# Tuning a minibinder against DNA gyrase inhibitor

The target is DNA gyrase inhibitor, or possibly one domain of it. Its binding site spans helices, strands and loops, with aromatic and other nonpolar side chains alongside several charged ones.

Target sequence: MNYEIKQEEKRTVAGFHLVGPWEQTVKKGFEQLMMWVDSKNIVPKEWVAVYYDNPDETPAEKLRCDTVVTVPGYFTLPENSEGVILTEITGGQYAVAVARVVGDDFAKPWYQFFNSLLQDSAYEMLPKPCFEVYLNNGAEDGYWDIEMYVAVQPKHH

Starting minibinder, 65 residues: MEERVRELAEEFDRTGDEEVFREVLRAADELVEEWSRGGAPRSAWMFFYMLARRLQRARSRHARR

Here is the predicted structure of the unmutated complex.
């Protein structure tokens, strides 16, 4: 899989932190996010999912994710934004790959990306949350175009 | 199939054997194809992230010239 090593500025993000089985919470989170974005007339830059836990080690009811939009650094929460978090995705060096997801098969492109990164001679993955940026609305389009982000650093030599 | 991938990854973690590393990747290839046919859970890609990081750390730890 082709990828680029990019220096990313921090992202200011606003949305919902959810706890529970990701098959349920990611959908609910984006539904809540769309309602909030519409009700407050927010113009989001990016739509993002961030995943915090290892499902092999964390019971499904305790899994954490964020469903958020990227906003300008000067952004403040409007009145009546109860339950909305305002936080940051850390800046730094990232490997970035673009993929098309068909049939909700998000696992395949992510696996191909990680497999390629395992073989990179110059960079290693960092223990920071991975995230995906949605480039289109897959519910309307029948596919998702996504950017996949993995924090990296140069290998020690 | 997940369990086989985990068992092979644990063996690589203990031994640093590059043949075992290749076996992990072959088993992971089979798992991703099975999930592509049968529908993967939303969490499935995080399994591969955690696997990749485990293999990376183990390989670095065992690296010798």
């Amino acid at each position: 899989m082709n990828y680029e090593i990019k220096q990313e500025e921090k992202r200011t993000v606003a949305g919902f932190h959810l706890v529970g089985p990701w098959e349920q919470t990611v959908k609910k989170g984006f539904e809540q996010l769309m309602m909030w974005v519409d009700s407050k007339n927010i113009v989001p830059k990016e739509w993002v999912a961030v995943y915090y836990d290892n499902p092999d080690e964390t019971p499904a009811e305790k899994l954490r994710c964020d469903t958020v939009v990227t906003v300008p650094g000067y952004f403040t929460l409007p009145e009546n934004s109860e339950g909305v978090i305002l936080t940051e995705i850390t800046g730094g060096q990232y490997a970035v790959a673009v993929a098309r997801v068909v049939g909700d098969d998000f696992a395949k492109p992510w696996y191909q990306f990680f497999n390629s990164l395992l073989q990179d001679s110059a960079y290693e993955m960092l223990p920071k949350p991975c995230f995906e940026v949605y480039l289109n609305n897959g519910a309307e389009d029948g596919y998702w175009d996504i950017e996949m982000y993995v924090a990296v650093q140069p290998k020690h030599h | 199939m997940e369990e086989r991938v985990r068992e092979l990854a644990e063996e690589f973690d203990r031994t640093g054997d590059e043949e075992v590393f290749r076996e992990v990747l072959r088993a992971a290839d089979e798992l991703v194809e099975e999930w592509s046919r049968g529908g993967a859970p939303r969490s499935a890609w995080m399994f591969f992230y955690m696997l990749a990081r485990r293999l990376q750390r183990a390989r670095s730890r065992h690296a010798r010239r």

The binder's second helix lies against target K108 and Y111. The following loop reaches target W22 and E23, and the third helix meets target Y51, W110, F114 and the stretch around M125.

Every structure and binding outcome here comes from computational prediction, not measurement. Each trial alters the running best, initially the starting design, and is compared with it.

## Trial 1: P41I

With P41I, predicted affinity is far lower. Binder P41 sits in the loop before the third helix, against target E23, and the isoleucine variant cannot be reliably placed on the target. Proline restricts the backbone, so it may hold this loop in shape.

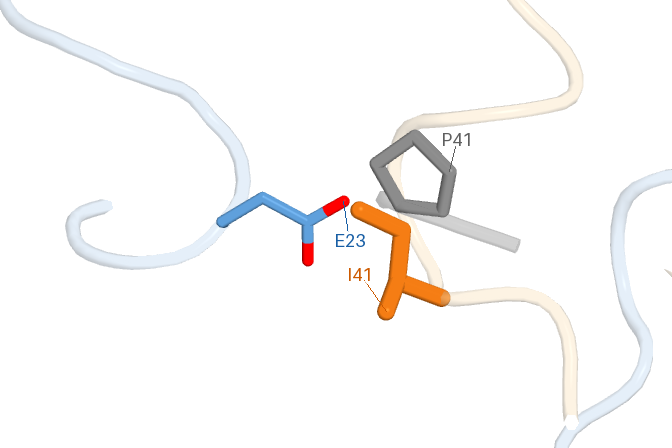
Binder P41I beside target E23, with the old side chain in gray, the new one in orange and target residues in blue. In every panel, a dashed line is a polar contact in that particular model; only those that persist from model to model count as bonds in the text.

## Trial 2: R53M

R53M is predicted to bind better and becomes the running best. On the binder's third helix, arginine rests against target P127, whereas methionine reaches both P127 and M125. A flexible, uncharged side chain probably suits this nonpolar patch, although binder S43 loses contact with target P55 and binder A52 with target M125.

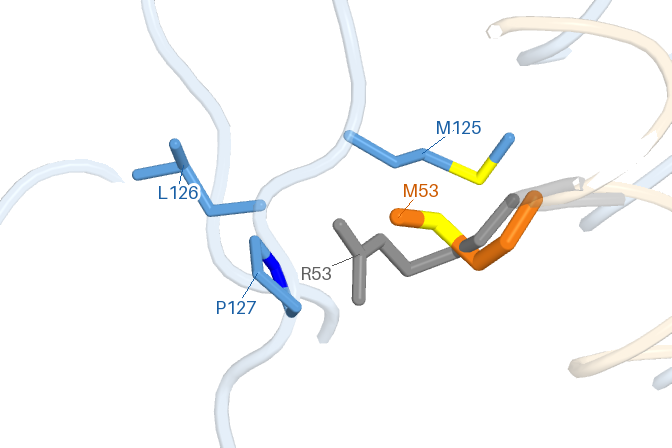
Binder R53M with target M125, L126 and P127.

## Trial 3: Y49F

Computed binding goes down with Y49F, so tyrosine stays. The substitution removes a hydroxyl from the binder's third helix, yet either ring lies against target F114 and C130. Among other shifts, binder E2 comes near target D56, pairing like charges, but the contacts offer no clear explanation.

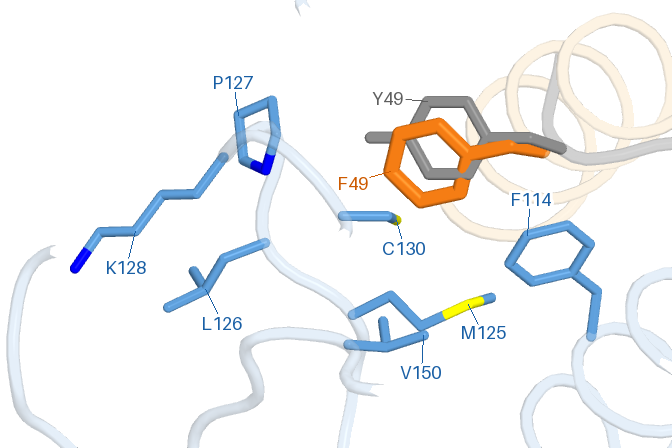
Binder Y49F among target residues including F114, L126, K128 and C130.

## Trial 4: D29W/P41Y/A52F

D29W/P41Y/A52F ranks far worse and is discarded. In the running best, binder D29 hydrogen-bonds to target Y111, while binder P41 and A52 touch target E23 and F114, respectively. With three bulky aromatics in their place, no dependable complex emerges. Crowding or loss of the loop proline could be responsible, but the effects cannot be separated.

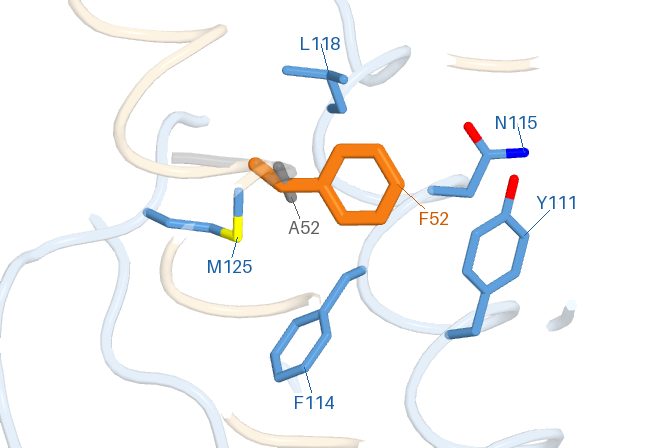
Binder A52F with target Y111, F114, N115, L118 and M125.

## Trial 5: F21I

F21I is predicted to bind far worse. Binder F21, on the second helix, only grazes target L118, and isoleucine makes no lasting target contact. So small an interface change hardly explains the drop, though the ring might support the binder's own fold.

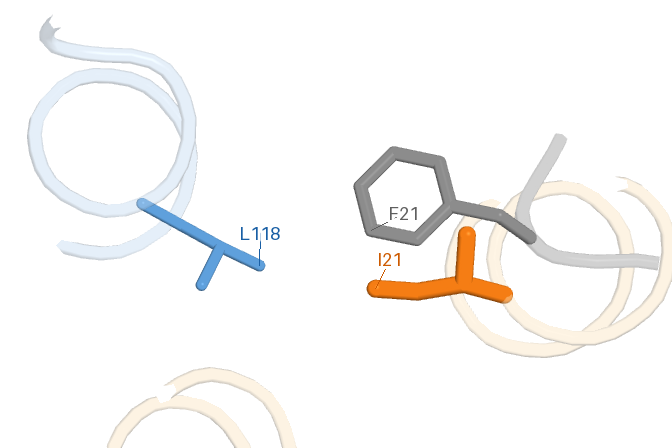
Binder F21I near target L118.

## Trial 6: F48E

F48E sends computed binding sharply down. The phenylalanine on the binder's third helix leans on target Y111, while the glutamate variant has no convincing bound arrangement. Placing a negative charge against this aromatic surface probably costs both nonpolar contact and favorable interactions with water.

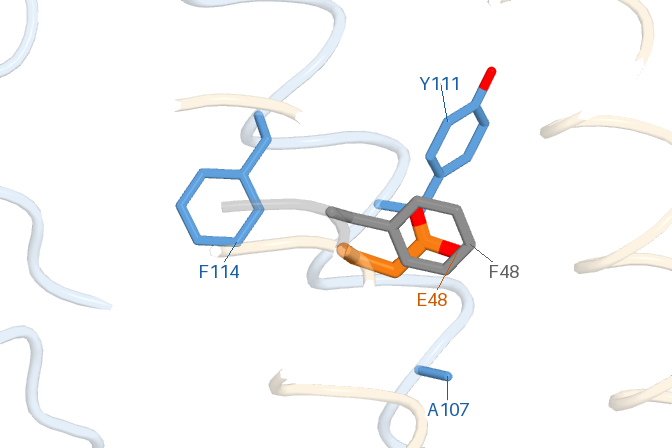
Binder F48E with target A107, Y111 and F114.

## Trial 7: S36N

Predicted affinity is much lower with S36N. Binder S36, late in the second helix, hydrogen-bonds to target D105. Asparagine can also form hydrogen bonds, but the binder's placement becomes uncertain, suggesting that the longer side chain fits this spot poorly.

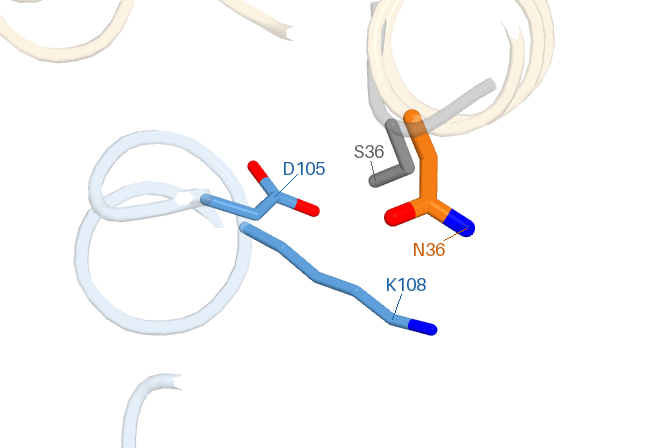
Binder S36N beside target D105 and K108.

## Trial 8: W45P

W45P ranks far better and joins R53M in the running best. The binder's tryptophan touches target Y51, A107, W110, F114 and C130, whereas proline settles against F106, A107 and W110. Binder R42 gains a backbone hydrogen bond to target E23, and binder S43 and A52 regain target P55 and M125.

Proline disrupts the middle of a helix but is often comfortable in the first turn, where it sits here. It may steady the start of the third helix, or its smaller size may let neighboring residues seat better.

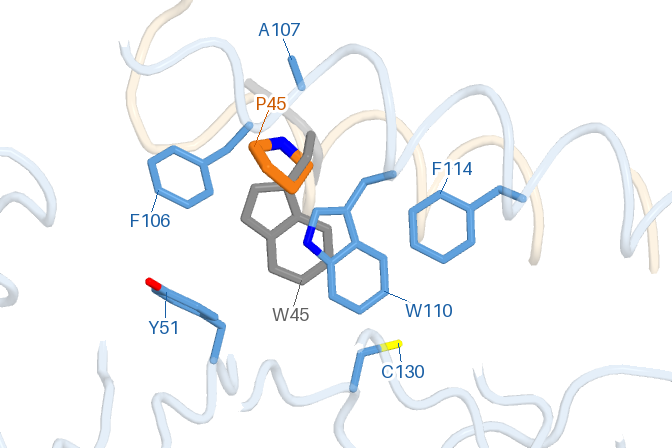
Binder W45P with target Y51, F106, A107, W110, F114 and C130.

## Trial 9: S43D

S43D is predicted to bind worse and is dropped. Either residue, at the start of the binder's third helix, touches target W22 and P55. Next door, however, binder R42 loses its salt bridge to target E132 and its hydrogen bond to target Y134. The new negative charge may draw the arginine away from these partners.

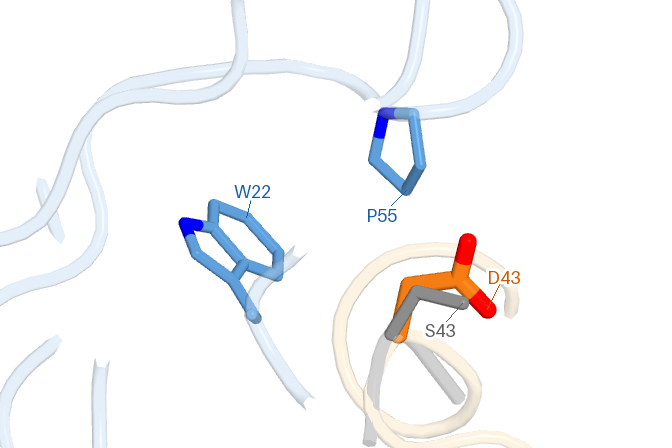
Binder S43D beside target W22 and P55.

## Trial 10: A40P/S43D/Y49F

A40P/S43D/Y49F leaves computed binding about level and is not kept. In the binder's loop, A40 only brushes target A107, while proline rests on both D105 and A107. Binder D43 still meets target W22 and P55, and binder F49 retains target F114 and C130 but lacks tyrosine's hydrogen bonds to the target backbone at L126 and K128.

S43D and Y49F each rank worse alone, the latter in an earlier design. A40P may therefore compensate, but it is not tested separately.

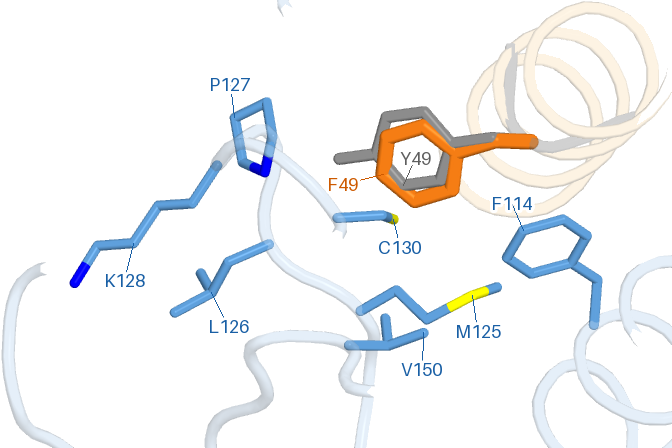
Binder Y49F near target F114, C130 and the M125 to K128 stretch.

## Trial 11: A28G

A28G ranks about the same, leaving the running best in place. Removing this methyl group from the second helix nearly ends its contact with target Y111, while binder D29 gains a backbone hydrogen bond to that tyrosine. The two changes may offset each other.

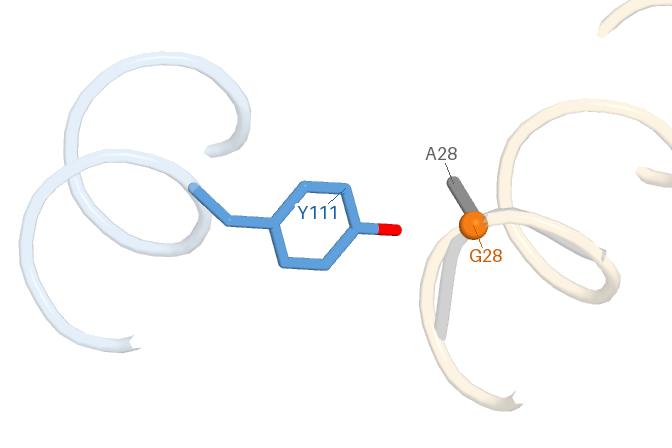
Binder A28G beside target Y111.

## Trial 12: M46W

Predicted affinity is essentially unchanged by M46W, so methionine stays. On the third helix, tryptophan keeps the contacts with target W22, Y51 and P55 and adds W110. There seems to be room for a large ring, with no evident reward.

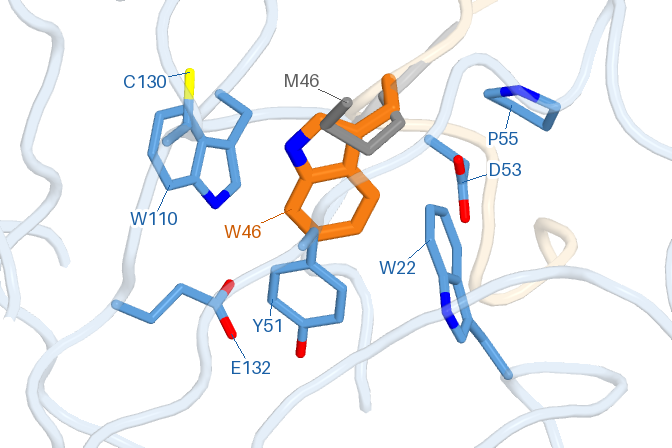
Binder M46W among target residues including W22, Y51, P55 and W110.

## Trial 13: A44M/Y49Q/Q56R

Computed binding falls steeply with A44M/Y49Q/Q56R. Beforehand, binder A44 skims target A107, binder Y49 meets target F114 and C130, and binder Q56 lies along target E124 and M125. The latter two binder residues also hydrogen-bond to the target backbone. With all three third-helix positions changed, no trustworthy placement is found. Added bulk, the missing ring and the new charge could each contribute.

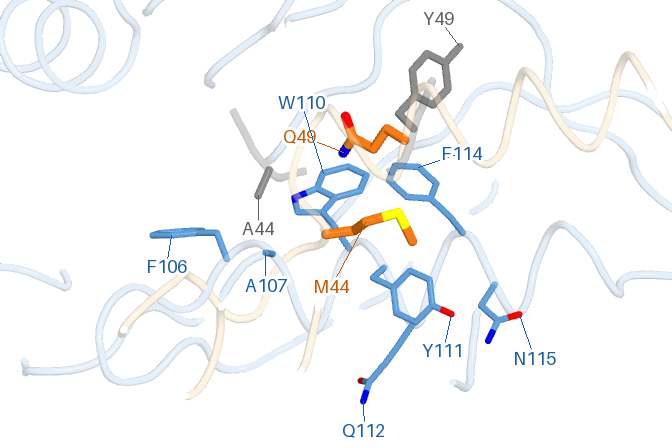
Binder Y49Q and A44M laid onto the earlier design's pose, near target A107, W110, Y111 and F114.

## Trial 14: L25Q/A28G/M50G

L25Q/A28G/M50G is predicted to bind better, and all three substitutions enter the running best. Binder Q25 keeps leucine's backbone hydrogen bond to target Y111, while the glycines at 28 and 50 largely withdraw from target Y111 and N54, respectively. Elsewhere, binder D29 adds a backbone hydrogen bond to target Y111, binder V32 reaches target A107, and binder M46 reaches target C130.

Trimming side chains may let the second and third helices settle more snugly. A28G alone makes little difference, however, and no single substitution can be credited.

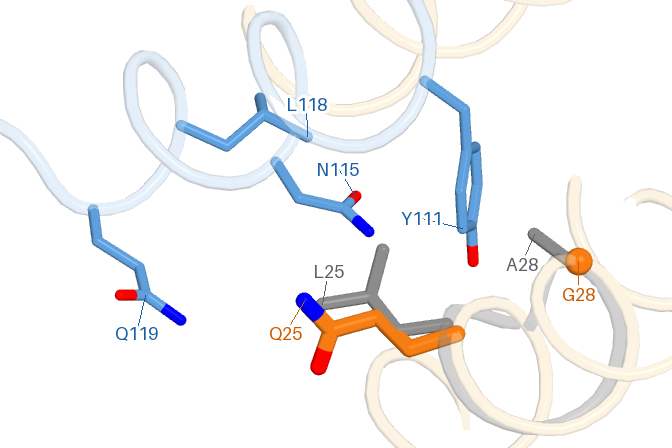
Binder L25Q and A28G with target Y111, N115, L118 and Q119.

## Trial 15: V32F

V32F ranks much worse. Valine on the second helix fits against target A107, K108 and Y111, and phenylalanine keeps only the last two. Binder Q25 loses its hydrogen bond to target Y111, binder D29 its packing there, and binder E33 its salt bridge to target K108. The larger ring probably wedges the helix away.

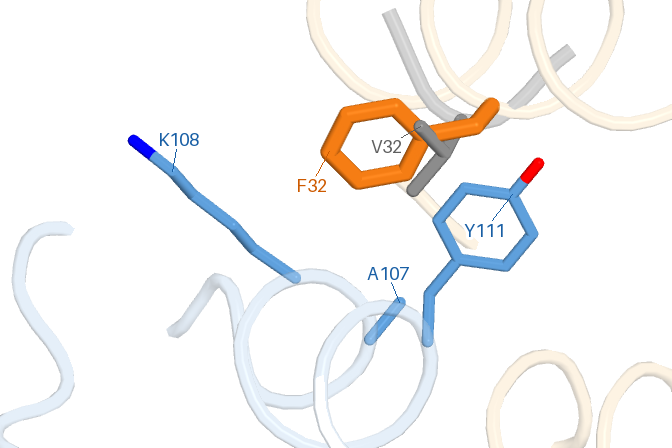
Binder V32F with target A107, K108 and Y111.

## Trial 16: Y49H

With Y49H, computed binding holds roughly steady, and tyrosine is retained. Histidine still lies against target F114 and C130 but lacks the hydrogen bonds to the backbone of target L126 and K128. Those bonds appear dispensable here, at least when another polar ring fills the position.

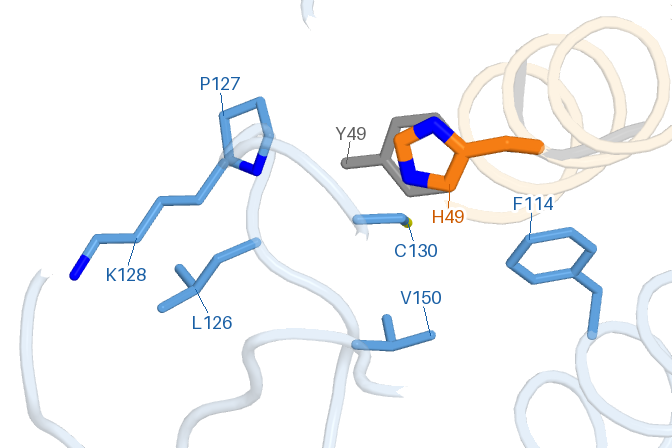
Binder Y49H near target F114, L126, K128 and C130.

## Trial 17: A9L/M53I/R65Q

A9L/M53I/R65Q ranks about level and is not carried forward. Binder positions 9, in the first helix, and 65, at the chain's end, have no persistent target contact before or after. Binder I53 keeps target M125 but gives up L126 and P127, and binder R59 loses a hydrogen bond to the backbone of target L118. Nonpolar contact with target M125 may suffice, though the accompanying substitutions cloud that reading.

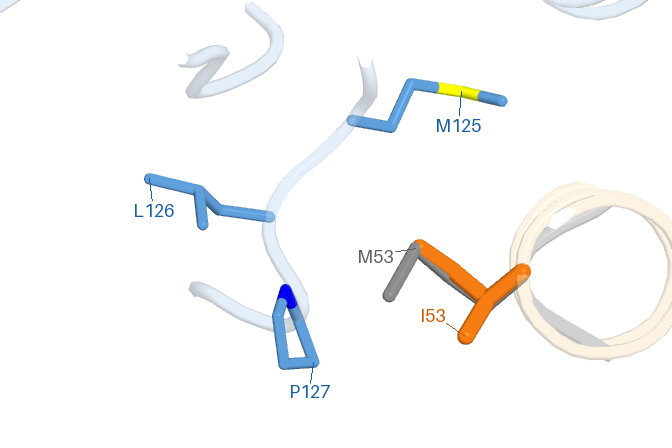
Binder M53I with target M125, L126 and P127.

## Trial 18: S60T

S60T makes no appreciable difference to predicted affinity, and serine stays. Neither side chain engages the target consistently from this spot late in the third helix, which probably explains the tolerance.

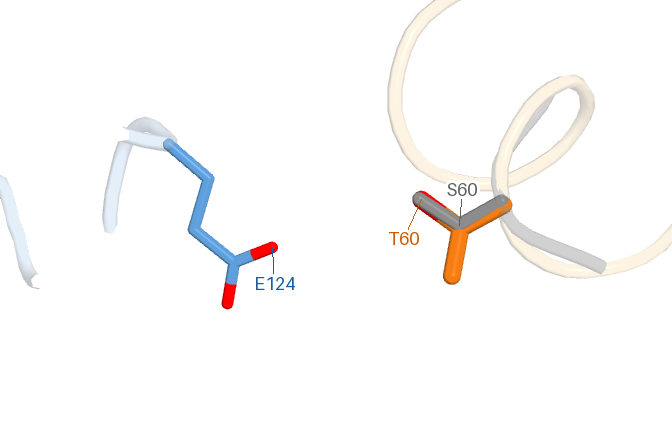
Binder S60T with target E124.

## What this target wants from a binder

The overall best design comes from trial 14. It carries L25Q/A28G/W45P/M50G/R53M and is predicted to bind far better than the start, with a confidently modelled interface.

Final sequence: MEERVRELAEEFDRTGDEEVFREVQRAGDELVEEWSRGGAPRSAPMFFYGLAMRLQRARSRHARR

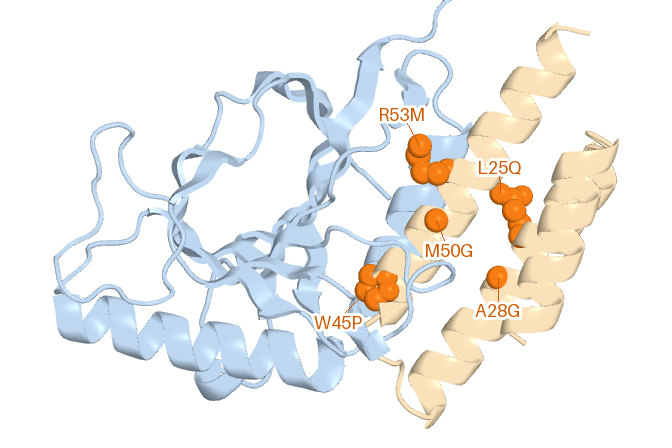
The final complex, with the target in pale blue, the binder in pale orange and side chains that differ from the start as orange spheres.

The predictions favor a close fit over sheer bulk. On the binder's third helix, that means proline at 45 against target F106, A107 and W110, and a nonpolar residue such as methionine at 53 beside target M125. Binder 46 accepts methionine or tryptophan. Binder F48 covers target Y111 and F114, while a tyrosine or histidine ring at binder 49 meets target F114 and C130. On the second helix, compact V32 suits the surface around target K108 and Y111.

Polar contacts complete the modelled interface. Binder R6, E33 and R42 form salt bridges with target D56, K108 and E132, respectively. Binder D29, S36 and Q56 hydrogen-bond to target Y111, D105 and the M125 backbone. Of these binder residues, only S36 is tested alone.

The predictions argue against a bulky ring at binder 32, asparagine at 36, a negative charge at 48 or, on its own, at 43, and isoleucine in place of F21 or P41. They favor side chains that suit their own patch of the target while leaving their neighbors' hydrogen bonds and salt bridges intact.